# Reshaping a minibinder against a bacterial putative glycosyltransferase

The target is a putative glycosyltransferase from bacteria.

Target sequence: MTVTILALTLNEIVGVKAILPQIDPAWYNQLIVVDGGSTDGTIEWCRENGYEVYVQKRKGIRFAYLEVMSHITGDVILTLSPDGNCEPTVIPLILEKMTHGYDLVIGSRYLDDATSSDDDLVTGFGNWLFTRTVNLLHHASYTDCMVIYRAFTKQLVYDLQLEQEDCYLLPEKLFKTVISWEPLMAVRAAKAKMKICEVAAGEPERLGGERKLQIFRWGAAYYFQFWRELWFWKPRSSK

Starting binder sequence: QPYTREEVRILVRFLAAVLEEAGDPELLAKLQRVSREAEEAGADGDSWFEAIRSAFASEKLLRRLQR

Computed backbone of the complex, before any changes:
Amino acid sequence: MTVTILALTLNEIVGVKAILPQIDPAWYNQLIVVDGGSTDGTIEWCRENGYEVYVQKRKGIRFAYLEVMSHITGDVILTLSPDGNCEPTVIPLILEKMTHGYDLVIGSRYLDDATSSDDDLVTGFGNWLFTRTVNLLHHASYTDCMVIYRAFTKQLVYDLQLEQEDCYLLPEKLFKTVISWEPLMAVRAAKAKMKICEVAAGEPERLGGERKLQIFRWGAAYYFQFWRELWFWKPRSSK
Amino acid sequence: QPYTREEVRILVRFLAAVLEEAGDPELLAKLQRVSREAEEAGADGDSWFEAIRSAFASEKLLRRLQR
Repeated sequence: MTVTILALTLNEIVGVKAILPQIDPAWYNQLIVVDGGSTDGTIEWCRENGYEVYVQKRKGIRFAYLEVMSHITGDVILTLSPDGNCEPTVIPLILEKMTHGYDLVIGSRYLDDATSSDDDLVTGFGNWLFTRTVNLLHHASYTDCMVIYRAFTKQLVYDLQLEQEDCYLLPEKLFKTVISWEPLMAVRAAKAKMKICEVAAGEPERLGGERKLQIFRWGAAYYFQFWRELWFWKPRSSK
Repeated sequence: QPYTREEVRILVRFLAAVLEEAGDPELLAKLQRVSREAEEAGADGDSWFEAIRSAFASEKLLRRLQR
């Protein structure tokens, strides 16, 4: 098993200084910092400290993934964001599961439900709504289908056709936003009956009050996708 | 995982809000009608949700969203 770690960054100088040194080189074969065009010293610090940096040209996390795909040498991809909700000690736990033939392993913010009481109501309600809907529509058992912190086989991206633009265009147009592939990966992995598990990883990030309209647009676009996937896409082999 | 009736009611409300934002009053009206009929028939949560899921799995309904 060969592993590529993608660290997604945009103006995360504090996070990269804190998190990247805790990622043991023995855990991976390749680490790429995929940067959204930082201006706070993130790119410079990463390069000065020996990290490979790819600066994405198109805005949005999905385009970070798409632009870097040809640079990935690993058979397994682990994605993370060094923004404070990433616990690096979970990385080897996720990767250990991948050695047992899992197609997708999610670092769930809500496994074991230690955050049940007084977290941000918007974040907690949104995760419940989306995860419950995905589970019931597509016969899954996720606790967190939205998180970036996950590992999956490189081949899974192509088997689930997550790189193809047609599945994002209508939701983005209707709700005037740009979305990523993490929730769709969860939906399609369940539909394809892939081998999936979750490990407990960190605590949910508390959302601030700003940009609540943009959060609703993302949520609406994703929720529309969950229902559309009942007919829009079918696994080729019905695995 | 059994669906409770209250869970279905919450999901219907959010789906209705999504369809209203998308600007398709015919799909919104269909959601409301299918949901009301299932609820009034005394459907448990699973049967109520399945009625909605079946209505939205139809290619005829979703062709309107592709235009």

Every structure and binding effect here is a computed prediction, not a measurement.

## 1. I10W and L62Q

Binder Ile10, in helix 1, rests against target Phe125 and Trp128, while binder Leu62, in helix 4, meets target Trp231. What do I10W and L62Q do together?

They are expected to hurt, so the starting sequence remains the working design. The mutant has no reliable pose; crowding by tryptophan or a polar glutamine on an aromatic surface could be responsible.

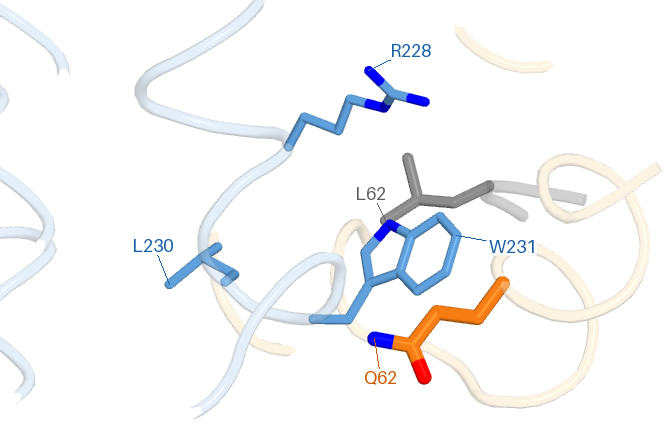
L62Q overlaid on the earlier pose, with the old side chain gray, the new one orange, and target Arg228, Leu230 and Trp231 blue. Dashes in these pictures mark polar contacts in a single prediction; the description keeps to bonds found in a majority of the models.

## 2. L11K

In helix 1, binder Leu11 touches target Leu129. How does L11K fare?

This mutation is expected to hurt and is dropped. No dependable pose emerges, perhaps because lysine's charge is costly to bury beside a leucine.

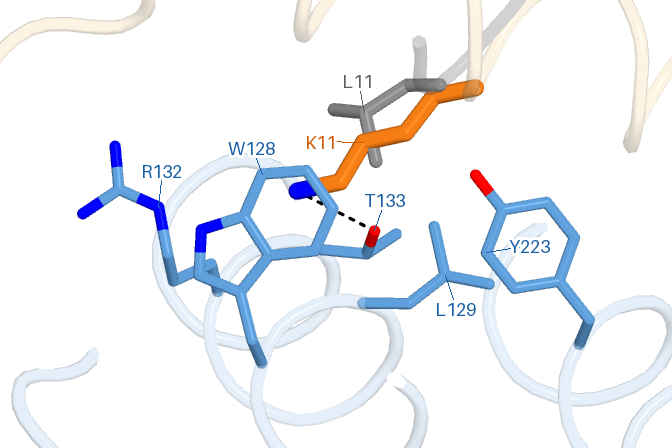
L11K with target Leu129, Arg132, Thr133 and Tyr223.

## 3. Q66R

Binder Gln66, in helix 4, lies against target Trp231. What follows from Q66R?

It is expected to help and joins the working design. Arg66 reaches target Phe232 as well as Trp231, and binder Ala17 now meets target Phe216. Arginine's long chain and flat, charged tip probably suit these aromatic rings.

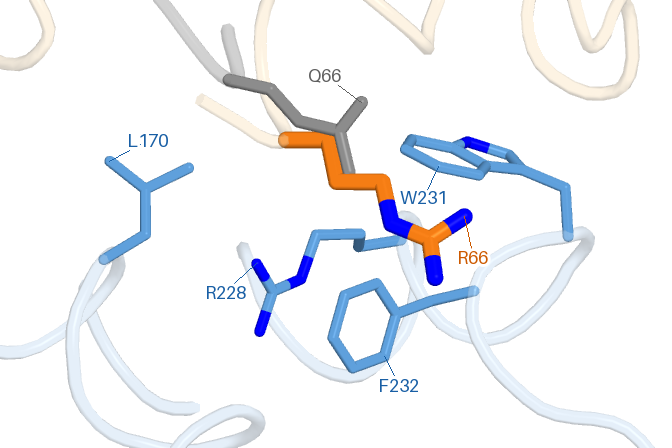
Q66R with target Trp231 and Phe232.

## 4. F49L and L62Y

Binder Phe49, in helix 3, contacts target Leu136, Leu137 and Trp227; binder Leu62 contacts target Trp231. What if F49L removes one ring while L62Y adds another?

The pair is expected to hurt badly and is discarded. Without a trustworthy pose, lost packing at 49 cannot be told apart from excess bulk at 62.

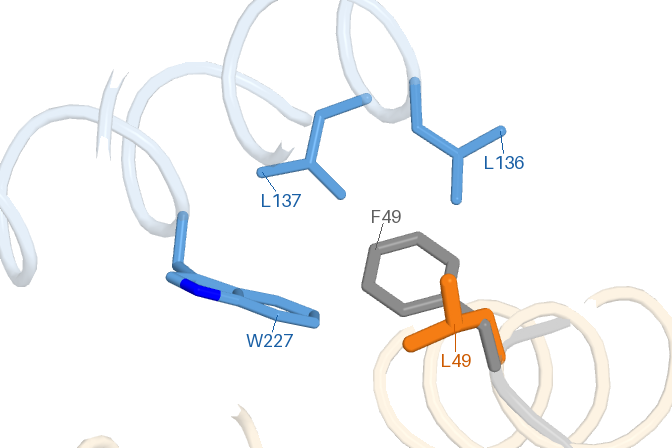
F49L overlaid on the earlier pose, with target Leu136, Leu137 and Trp227.

## 5. I10V and E21P

Along helix 1, binder Ile10 touches target Phe125 and Trp128, and binder Glu21 touches target Phe175 and Phe216. Where do I10V and E21P lead?

They are expected to hurt severely, and neither is kept. The mutant cannot be placed reliably. Proline, lacking a backbone amide hydrogen, may disrupt the helix, though the shorter valine could contribute.

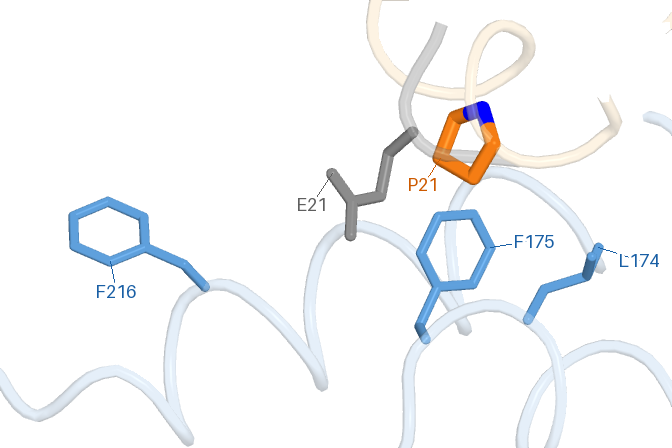
E21P with target Leu174, Phe175 and Phe216.

## 6. F49Y and E59R

Binder Phe49 sits among target Leu136, Leu137 and Trp227, whereas Glu59, in a binder loop, only grazes target Trp231. What comes of F49Y with E59R?

This combination is expected to hurt greatly and is set aside. No convincing pose appears. Tyrosine's hydroxyl may fit poorly in these nonpolar surroundings, but the charge reversal could also matter.

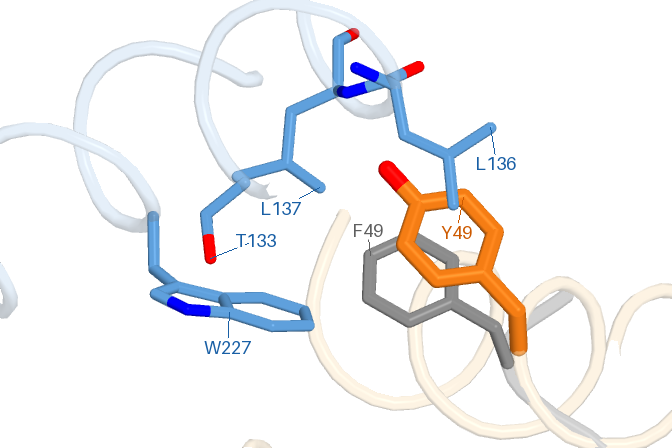
F49Y overlaid on the earlier pose, with target Thr133, Leu136, Leu137 and Trp227.

## 7. R13E and L65W

Binder Arg13, in helix 1, makes no lasting target contact, and binder Leu65, in helix 4, touches target Phe224. How do R13E and L65W change things?

They are expected to help, and both enter the working design. Trp65 spans target Phe224, Arg228 and Trp231, with a backbone hydrogen bond to Arg228. Binder Arg53 also gains a hydrogen bond to target Leu137's backbone. The broad indole is a plausible cause, although Glu13, still without a steady partner, could act through charge.

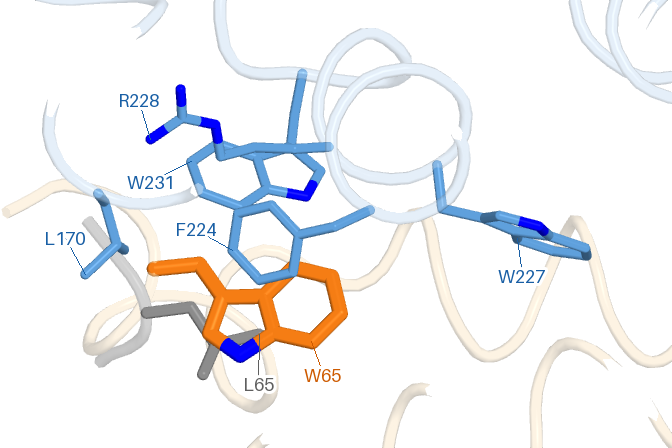
L65W with target Phe224, Arg228 and Trp231.

## 8. L11Q and F49M

Binder Leu11 touches target Leu129 and makes a backbone hydrogen bond to target Tyr223. Binder Phe49 contacts target Leu136, Leu137 and Trp227. What happens with L11Q and F49M?

The mutations are expected to hurt, leaving the working design unchanged. Gln11 hydrogen-bonds to target Thr133 and Tyr223, while Met49 retains only target Trp227. The new bonds may not repay the lost nonpolar contact here.

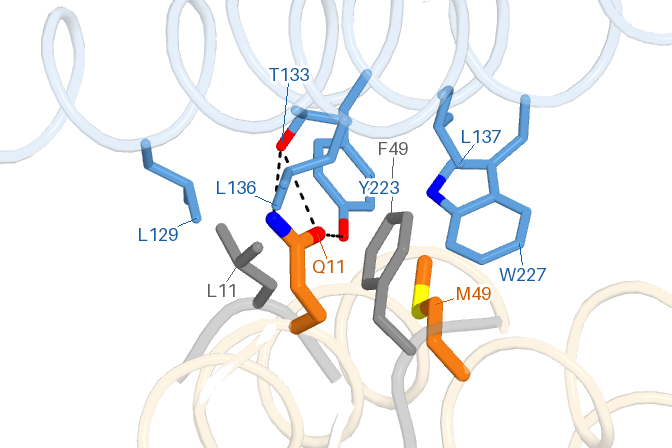
L11Q and F49M with target Thr133, Leu136, Leu137, Tyr223 and Trp227.

## 9. L11Q and A17W

Binder Leu11 still meets target Leu129 and Tyr223, and binder Ala17, further along helix 1, touches target Phe216. What about L11Q with A17W?

This pairing is expected to hurt and is not retained. Gln11 bonds to target Thr133 and Tyr223, and Trp17 covers target Phe216 and Ala220. Contacts shift elsewhere, with binder Glu21 losing target Phe216 and binder Ala22 trading target Phe175 for Leu174, so the large ring may displace its neighbours.

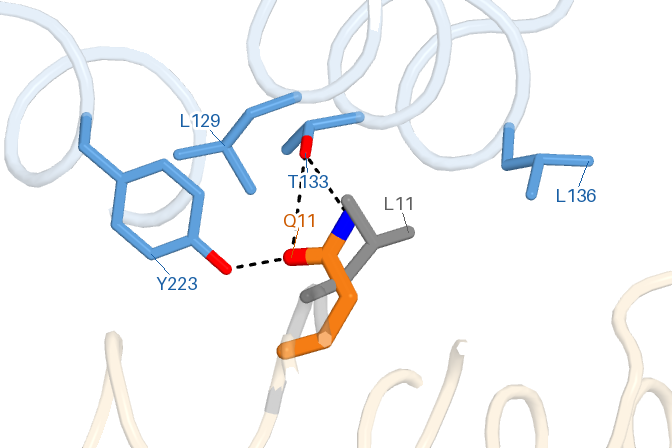
L11Q with target Leu129, Thr133, Leu136 and Tyr223.

## 10. L11Q and K30E

Binder Lys30, in helix 2, has no regular target partner, while binder Leu11 engages target Leu129 and Tyr223. How does L11Q do alongside K30E?

Together they are expected to help greatly, and both are carried forward. Gln11 hydrogen-bonds to target Thr133 and Tyr223, this time also lying against Tyr223 and preserving the backbone bond to it. Binder Leu19, Ala22 and Phe56 gain target Phe224, Leu174 and Trp231, respectively.

Helix 1 may be better seated. Yet L11Q also appears in losing mutants, and Glu30 makes no steady contact, so neither mutation earns sole credit.

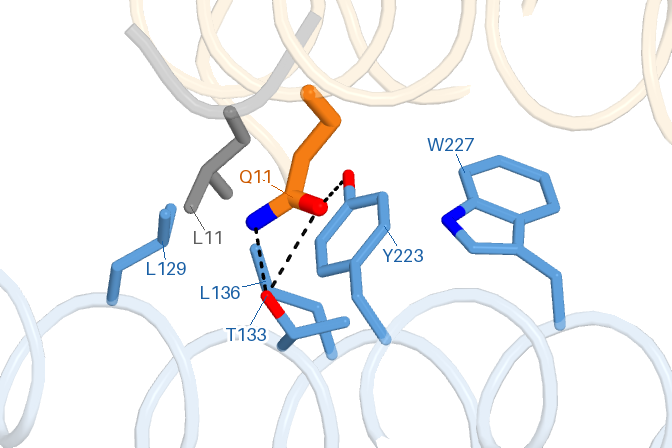
L11Q with target Leu129, Thr133, Tyr223 and Trp227.

## 11. F49M and L62I

Binder Phe49 now touches target Leu137 and Trp227, and binder Leu62 touches target Trp231. What do F49M and L62I bring?

They are expected to help, and the working design takes both. Met49 keeps only target Trp227, Ile62 stays on target Trp231, and binder Phe14 gains target Phe125. Both replacements remain nonpolar, but the contacts do not clearly explain the gain. Since F49M also appears in mutant 8, its effect may depend on context, or L62I may outweigh it.

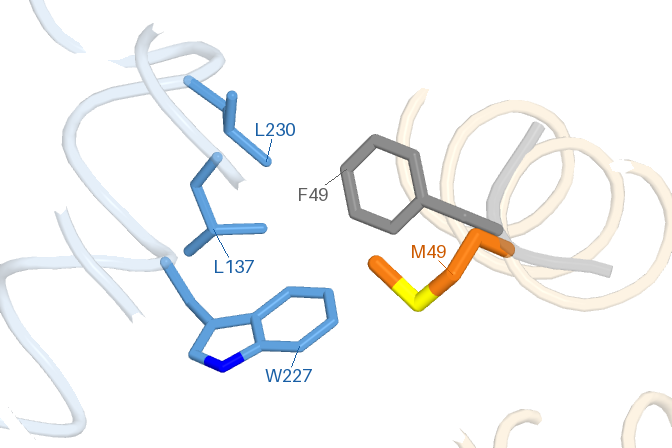
F49M with target Leu137, Trp227 and Leu230.

## 12. Q11L and W65S

Binder Gln11 bonds to target Thr133 and Tyr223; binder Trp65 covers target Phe224, Trp227, Arg228 and Trp231. What results from Q11L and W65S?

They are expected to hurt substantially and are rejected. The binder shifts, with Leu11 against target Thr133, Leu136 and Trp227, and Ser65 without a stable contact. Binder Phe56 and Ile62 lose target Trp227 and Trp231, respectively. Removing both the amide and the indole probably loosens separate anchors.

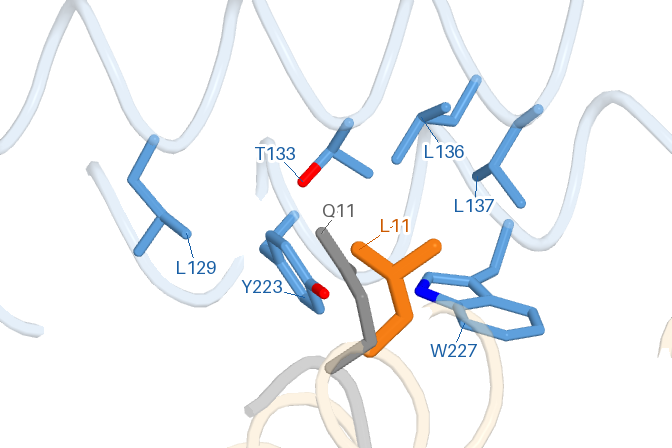
Q11L with target Thr133, Leu136, Tyr223 and Trp227.

## 13. L15I and A57F

Binder Leu15, in helix 1, lies against target Tyr223 and Trp227, while binder Ala57, in helix 3, just brushes target Trp231. How do L15I and A57F fare?

The pair is expected to hurt, so the working design stands. Ile15 keeps the same partners and Phe57 reaches target Leu230 and Trp231, but binder Gln11 loses its packing against target Thr133 and its backbone bond to target Tyr223. The altered branching or added bulk may disturb that fit.

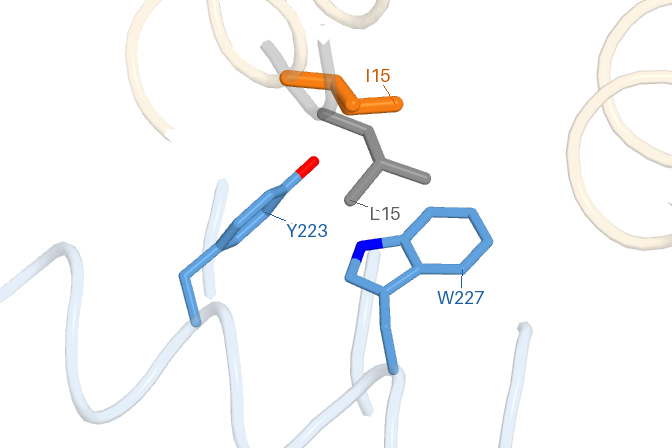
L15I with target Tyr223 and Trp227.

## 14. I52D

Binder Ile52, in helix 3, presses against target Trp227. What does I52D do?

It is expected to hurt sharply, and isoleucine stays. Asp52 hardly reaches the ring, while binder Gln11 loses its backbone bond to target Tyr223. A short, charged side chain likely cannot replace the nonpolar cover over tryptophan.

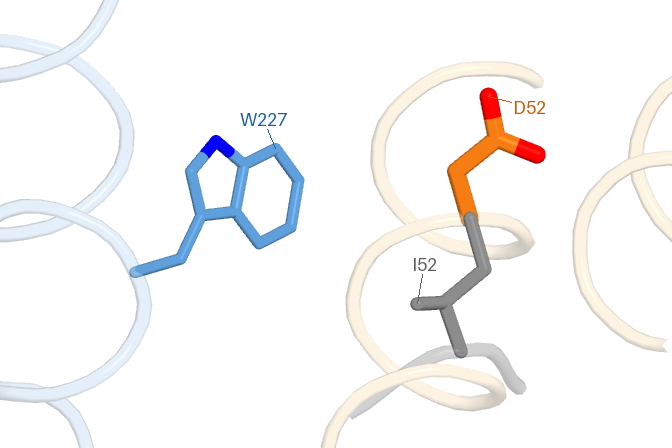
I52D with target Trp227.

## 15. Q11W and A22L

In helix 1, binder Gln11 bonds to target Thr133 and Tyr223, and binder Ala22 touches target Leu174 and Phe175. What is the effect of Q11W with A22L?

They are expected to hurt considerably, and neither is adopted. The mutant yields no credible pose. Either larger residue could crowd the interface, and tryptophan cannot reproduce glutamine's hydrogen bonding.

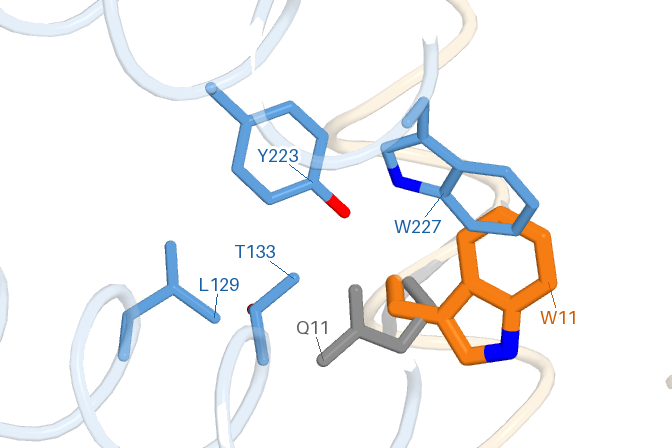
Q11W overlaid on the earlier pose, with target Leu129, Thr133, Tyr223 and Trp227.

## What this target wants

The best design is mutant 11, carrying L11Q, R13E, K30E, F49M, L62I, L65W and Q66R. It is predicted to bind far better than the start.

Final binder sequence: QPYTREEVRIQVEFLAAVLEEAGDPELLAELQRVSREAEEAGADGDSWMEAIRSAFASEKLIRRWRR

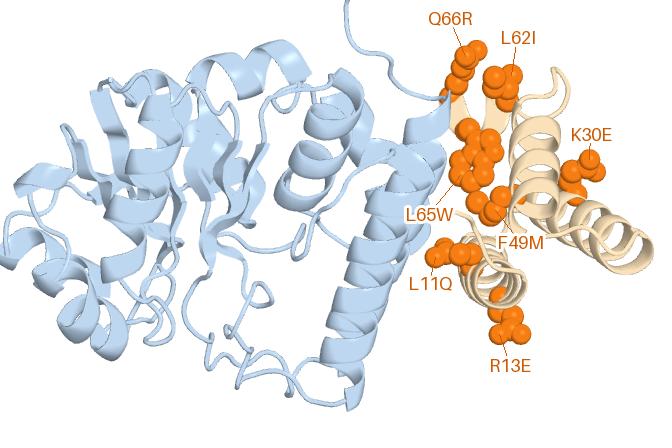
The final complex, with the target pale blue, the binder pale orange and side chains that differ from the start as orange spheres.

The predictions favor nonpolar cover for the target's aromatic helix surface. Binder Phe14, Leu15, Val18 and Leu19 line target Tyr223 and Phe224, binder Met49, Ile52 and Phe56 gather around target Trp227, and binder Ile62 meets target Trp231. Near Trp231, they also favor arginine at binder position 66 and a broad aromatic at 65. At binder position 11, they favor glutamine bonded to target Thr133 and Tyr223, in designs that keep its backbone bond too. Only Q66R is shown to help alone in these predictions; Trp65 arrives with Glu13, and Gln11 with Glu30.

The clearest things to avoid are lysine at binder position 11 and aspartate at 52. Paired mutations also argue, less directly, against proline at 21, serine at 65, tryptophan at 10, 11 or 17, and glutamine or tyrosine at 62. Overall, the predictions favor adding contacts while leaving the existing anchors in place.